# Reading a nanobody interface on an FHA domain

The target is an FHA domain-containing protein from Agromyces, and the sequence shown may be just one domain of it.

Target sequence: MPAPPIRPHGPRTAWRLRSDGGHDVTVRGRVVVGRDPRATDAAAGAEPVAIDDAARSLSKTHALLEVVDDRLLATDLASTNGVRIWPEGEDAVELEPGRPTSVPEGAVLLLGDVAFLVNRAPDATV

Starting nanobody: QVQLQESGGGLVQAGGSLRLSCAVSGSNFVIPRTDWYRQAPGKQRELVASLTLGLVANYADSVKGRFTITRDNAKNTVYLQMNSLKPEDTAVYYCHATVLSLGGGNKALHYWGQGTQVTVSS

The predicted pose of the binder on its target:
């Protein structure tokens, strides 16, 4: 008998962020993003992902990204230039620092001046 | 403010090729998606191809496999390579961008180029 698959209850969702700068970030749990991010305080336990940003609009520790119930949540970690979510076909919304906010599929996530296209990704079996 | 300028249209025989260019100028903005539309006489304007951040391309069924959308970030220019052209590809082709200002405004803005004529003869 083959071993049963080890999956959590319900479907497991990965999210993918892609930028013009060539960054391609996959979020499965918790990720902290910035110029030199630290996984401390509100971002404790998150995987740090550094983004090279020629315009230097990113804070060192800018935003926390986390997957909860198959949704992507973004939290502005009191960054200097803020976080905006720009859903397809809508105007952008600036996030209130410290408040987790759902990022819809197909939206653009702006961390300062750095823009990421956000989509669901197929769940990886490895 | 953003300006879009198309070039590369012209007259071509069926089976031929053209490359359209859309030069994007302006500063202090984000363009998450650049599109090519076309409008033939007497028809509605239709989406032909789009290119998003992360270089994800989408195509109308009528052009898949013949047209390729790309971007040169150093020149801030989006291209539409059109191969195996057919008379039904005859149209004015328009570049379109949805733009967000980096100056703090949250309103999505829409910019169109002036259009470039493509004529494919039998």
């Amino acid at each position: 008998m083959p071993a049963p698959p080890i999956r959590p209850h319900g479907p497991r969702t990965a999210w993918r962020l892609r930028s013009d700068g060539g960054h391609d970030v996959t979020v499965r749990g918790r990720v902290v993003v910035g110029r030199d991010p630290r996984a401390t305080d509100a971002a404790a336990g998150a995987e740090p992902v550094a983004i090279d940003d020629a315009a230097r609009s990113l804070s060192k520790t800018h935003a926390l990204l986390e997957v909860v119930d198959d949704r992507l949540l973004a939290t502005d970690l009191a960054s200097t230039n803020g976080v905006r979510i720009w859903p397809e076909g809508e105007d952008a919304v600036e996030l209130e620092p410290g408040r987790p906010t759902s990022v819809p599929e197909g939206a653009v996530l702006l961390l300062g001046d750095v823009a990421f296209l956000v989509n669901r990704a197929p769940d990886a079996t490895v | 403010q953003v300006q879009l300028q198309e070039s590369g249209g012209g007259l071509v025989q069926a089976g031929g090729s053209l490359r359209l260019s859309c030069a994007v100028s302006g500063s202090n903005f984000v363009i998450p998606r650049t599109d090519w539309y076309r409008q033939a006489p007497g028809k509605q304007r239709e989406l032909v191809a789009s290119l998003t951040l992360g270089l994800v391309a989408n195509y109308a069924d009528s052009v898949k496999g013949r047209f390729t959308i790309t971007r040169d970030n150093a020149k801030n220019t989006v291209y539409l390579q059109m191969n195996s052209l057919k008379p039904e590809d005859t149209a004015v082709y328009y570049c379109h961008a949805t733009v967000l200002s980096l100056g703090g405004g949250n309103k999505a803005l829409h910019y169109w180029g002036q259009g470039t004529q493509v004529t494919v003869s039998s």

Residues are numbered sequentially along each chain, not by an antibody scheme. The target's site spans strand residues, including R18, R84, W86, V108, L110 and A115 to L117, and loop residues, including D20, E88 and E90 to A92. The nanobody meets it mainly through its three binding loops, CDR1, CDR2 and CDR3.

All structures and outcomes here are computed predictions, untested in the laboratory. Every mutation is in the nanobody, and each design is compared with its parent, the best design up to that point.

## CDR3 and its neighboring loops

What happens when I31V in CDR1 is combined with A108S in CDR3?

Predicted binding is stronger, and this design becomes the parent. Neither isoleucine nor valine at 31 keeps a steady hold on the target. S108, like the alanine before it, rests against the target's W86 and hydrogen-bonds through its backbone to D91. A hydroxyl may suit this acidic loop, but the contacts at both positions are unchanged and do not explain the gain.

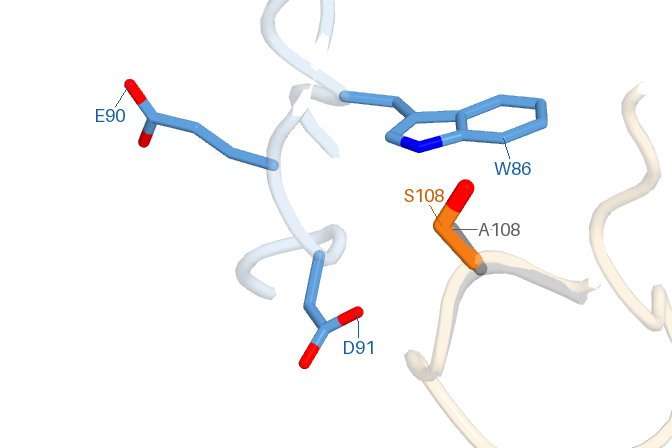
A108S beside the target's W86, E90 and D91, with the old side chain gray, the new one orange and target residues blue. The close-ups each come from a single predicted structure, whose polar contacts are dashed; a bond that most other predictions lack is treated as absent in the text.

How does CDR3 respond to L100F with G105R?

The predicted loss is large, so the parent stays. Its L100 nestles among the target's W86, A92 and L110, while the backbone of G105 hydrogen-bonds to the target's R84. The variant cannot be placed reliably on the target. A rigid ring may fit poorly in leucine's space, or the new arginine may be repelled by R84.

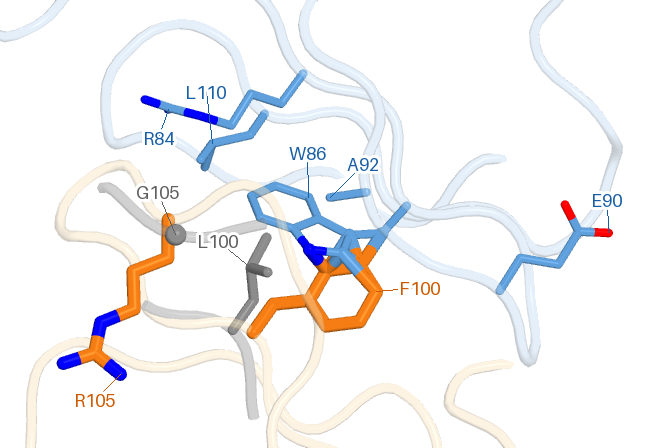
L100F and G105R with the target's R84, W86, A92 and L110.

What follows from L55R in CDR2 together with S108I?

Predicted binding is far weaker, and both are discarded. L55 has no lasting target contact in the parent, whereas S108 sits against the target's W86 and D91. No dependable binding arrangement emerges. Branched, nonpolar isoleucine could be awkward beside the acidic loop, though the added charge at 55 may also matter.

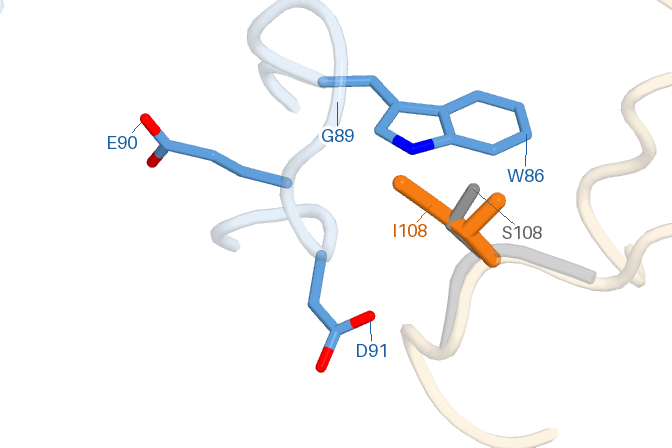
S108I near the target's W86, G89, E90 and D91.

How do K107Y and S108W fare side by side in CDR3?

They bring a large predicted loss and are dropped. In the parent, K107 only grazes the target's D91, to which S108 makes its backbone bond. The variant's position is too uncertain for its contacts to be read. Adjacent rings might crowd this stretch, and tyrosine also removes a positive charge near acidic target residues.

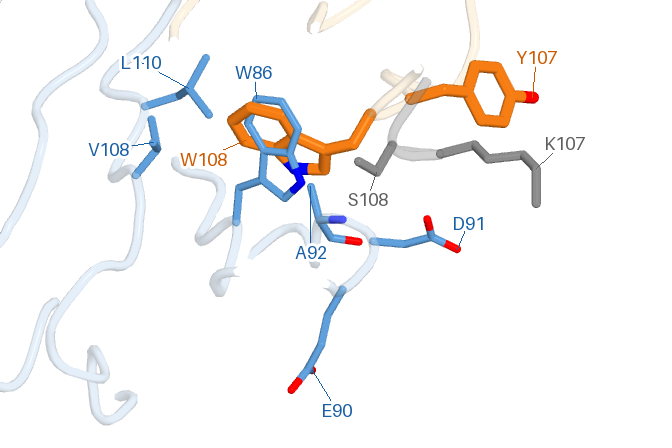
S108W and K107Y, overlaid on the parent's pose, near the target's W86, D91 and A92.

What does S108Y do by itself?

Predicted binding falls sharply, and serine is retained. Tyrosine hydrogen-bonds to the backbone of the target's W86 and leans on W86, E88 and G89, but the backbone bond to D91 disappears. The binder's P32 and T98 also leave W86, and L100 trades the target's A92 for V108. The ring seems to win its own contacts by displacing its neighbors.

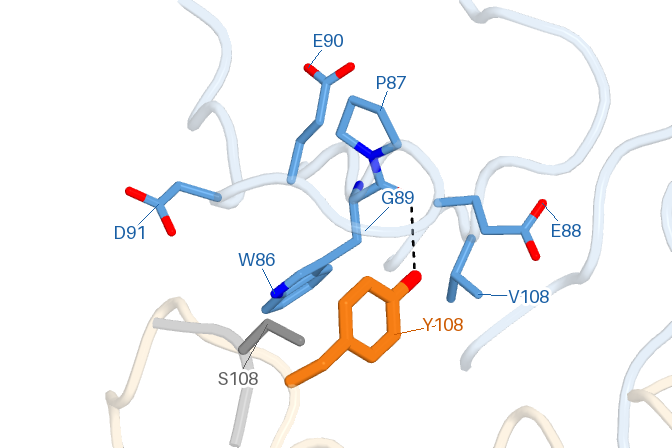
S108Y with the target's W86, E88, G89 and D91.

What is the result of pairing V30L in CDR1 with K107Y?

This pair is rejected, with much weaker predicted binding. The parent's V30 lies against the target's A115, and K107 brushes D91. The variant has no convincing placement, so whether the longer leucine crowds A115 is unknown. Both designs containing K107Y fare badly, which casts suspicion on it, although each carries another mutation.

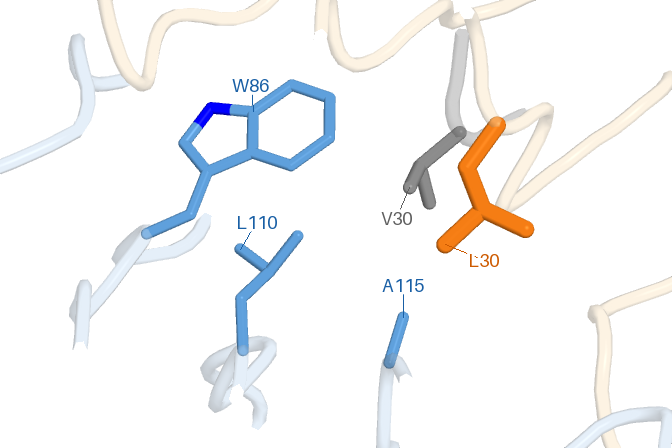
V30L, overlaid on the parent's pose, near the target's W86, L110 and A115.

Where do L55N in CDR2 and L100D in CDR3 lead?

They lead to a large predicted loss, leaving the parent in place. How the variant would sit on the target is unresolved. Since L55 makes no steady contact, L100D is the likelier cause: it puts a charge where leucine meets the target's nonpolar W86, A92 and L110. Shielding a carboxylate from water is costly, but the mutations are not tested separately.

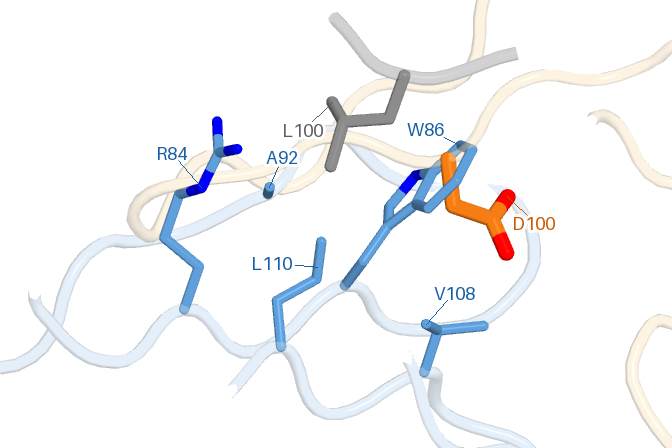
L100D, overlaid on the parent's pose, among the target's R84, W86, A92 and L110.

## CDR1, CDR2 and the strand surface

What changes with P32R in CDR1?

Predicted binding is far stronger, making this the new parent. Proline touches the target's W86 and V108. Arginine keeps that packing, extends it to E88 and hydrogen-bonds to the backbones of W86 and G106. It probably suits the spot because its hydrocarbon stem can cover nonpolar surface while its tip donates bonds to exposed carbonyls. CDR2 adjusts too: T52 meets the target's L117, and L53 exchanges D20 and V108 for F116.

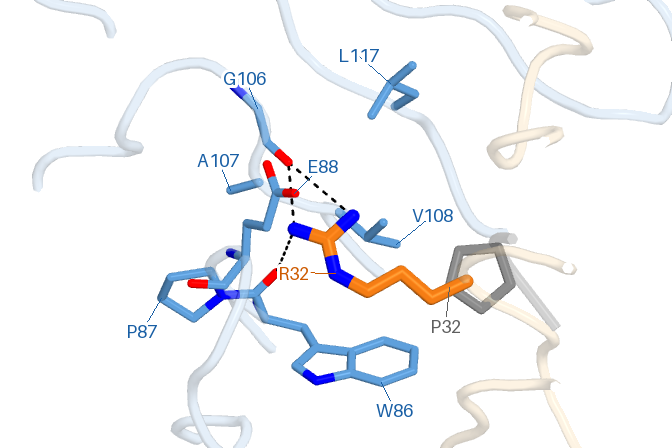
P32R with the target's W86, E88, G106 and V108.

What comes of replacing glycines in CDR2 and CDR3 with G54S and G105I?

Predicted binding is about the same, and the parent is kept. Position 54 gives up a backbone hydrogen bond to the target's D20 and instead touches R18 and L117, while L53 gains contact with S19 and V108. Position 105 loses its backbone bond to the target's R84, and L100 also slips off that residue. The new packing may offset these losses.

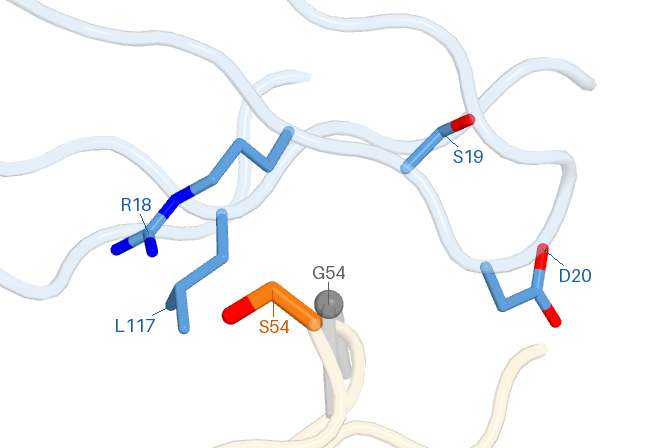
G54S near the target's R18, S19, D20 and L117.

How does K107R in CDR3 compare?

There is no clear predicted change, so lysine stays. Arginine rests more fully on the target's D91, which lysine only skims, but forms no salt bridge. Both are long and positive, and they appear interchangeable here.

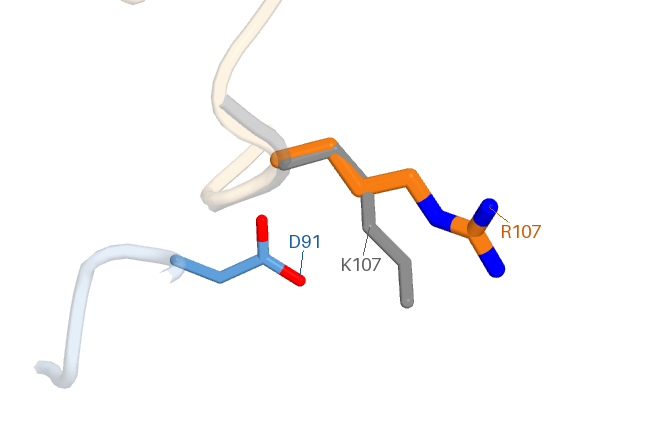
K107R beside the target's D91.

What is the effect of T52I in CDR2 with V99T in CDR3?

The result is a predicted gain, and both are carried forward. I52 lies on the target's L117, as threonine does, and is plausibly a better nonpolar match. Position 99 makes only glancing contact with the target's W86 either way.

Elsewhere, R32 forms a salt bridge with the target's E88, L53 contacts V108 and L55 reaches R18. In exchange, V30 leaves A115, G54 loses its bond to D20 and T98 loosens from W86. With so much shifting, neither mutation can take sole credit.

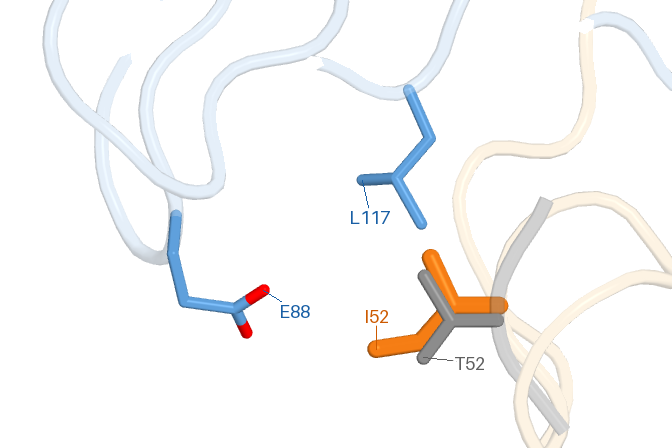
T52I with the target's L117 and E88.

What happens with L53W in CDR2?

Predicted binding is weaker, and leucine remains. Tryptophan covers the same target residues, V108, A115, F116 and L117, and adds a hydrogen bond to the backbone of R18. Yet although L100 picks up the target's L110, V30 loses it, I52 leaves L117 and L55 leaves S19. The larger ring probably holds its neighbors away from the surface.

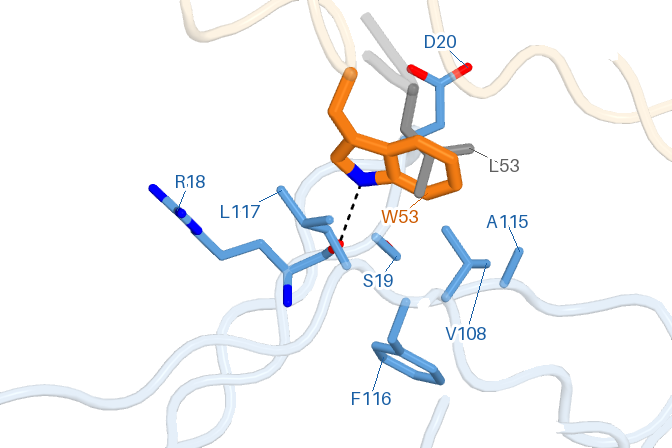
L53W among the target's R18, V108, A115, F116 and L117.

## Around the target's R84 to D91 segment

How does the interface take R32F in CDR1 with T98Q in CDR3?

The pair gives a predicted loss and is set aside. Phenylalanine lies against the target's W86, P87, E88 and V108, but cannot supply arginine's hydrogen bonds to the W86 and G106 backbones or its salt bridge with E88. Q98 touches W86 more than threonine does, while L100 and S101 lose the target's R84 and V30 loses L110. The missing polar bonds are a likely cause, though T98Q may contribute.

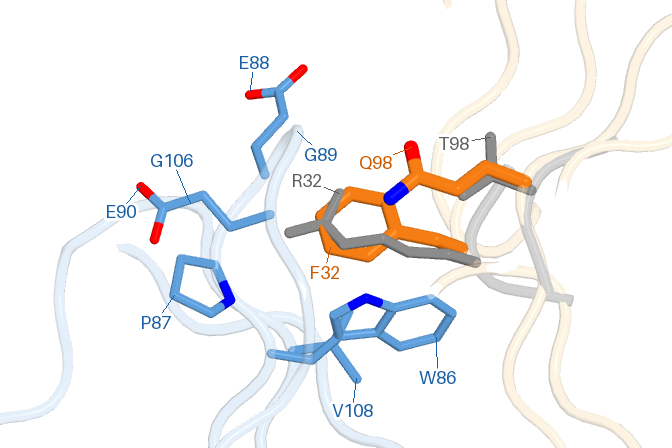
R32F and T98Q near the target's W86, P87, E88, G106 and V108.

What does S108R do in CDR3?

Predicted binding holds level, and the parent stands. In this parent, serine hydrogen-bonds to the target's W86 and the backbone of E90. Arginine replaces those bonds with one to the G89 backbone, a salt bridge to D91 and packing along W86, G89 and E90. Unlike tyrosine, it preserves the backbone bond to D91, suggesting that length is tolerated when the side chain is flexible and polar.

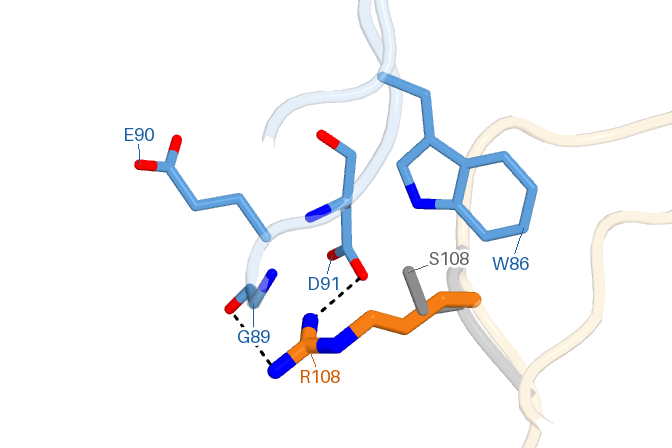
S108R with the target's W86, G89, E90 and D91.

What difference does G104E make in CDR3?

Predicted binding is essentially unchanged, and the mutation is not adopted. Glycine is only just within reach of the target's R84, and glutamate finds no steady partner, although the binder's N106 gains a hydrogen bond to R84. The new charge probably faces solvent.

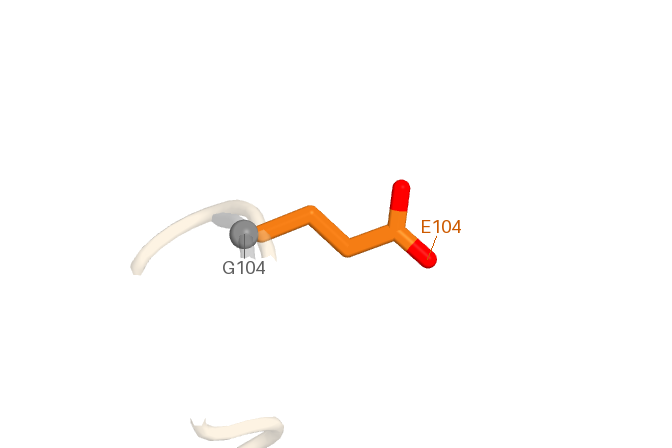
G104E, with no target residue close enough to be drawn.

## What this target wants from a binder

The best design carries I31V, P32R, T52I, V99T and A108S. Its modelled interface is confident, and its predicted binding is far stronger than that of the starting nanobody.

Final sequence: QVQLQESGGGLVQAGGSLRLSCAVSGSNFVVRRTDWYRQAPGKQRELVASLILGLVANYADSVKGRFTITRDNAKNTVYLQMNSLKPEDTAVYYCHATTLSLGGGNKSLHYWGQGTQVTVSS

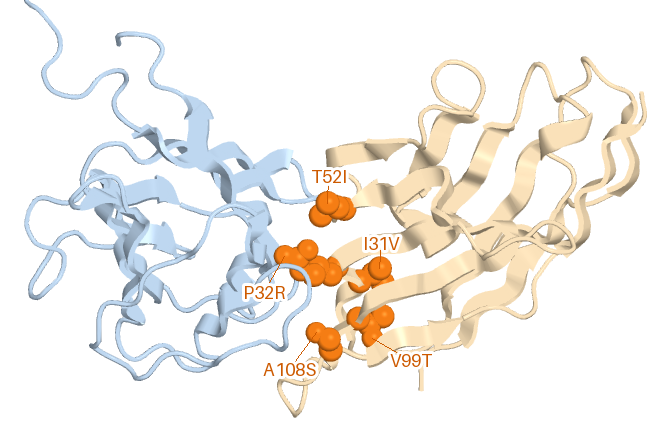
The final complex, with the target pale blue, the binder pale orange and side chains that differ from the start as orange spheres.

The predictions most clearly favor arginine at binder position 32, where it combines packing on the target's W86 and V108 with backbone hydrogen bonds and a salt bridge to E88. They also favor medium-sized aliphatic side chains on the nonpolar surfaces: I52 and L53 around the target's L117, and L100 against W86 and A92.

Beside the target's acidic loop, serine or arginine suits binder position 108, with the backbone bond to D91 intact, and lysine or arginine suits 107. The binder's R33 and R71 form salt bridges with the target's E88 and D20, though neither is varied.

The predictions argue against tryptophan at binder position 53 and tyrosine at 108, whose new contacts come at their neighbors' expense. Evidence from paired mutations also advises caution with phenylalanine at 32, phenylalanine or aspartate at 100, tyrosine at 107, and isoleucine or tryptophan at 108.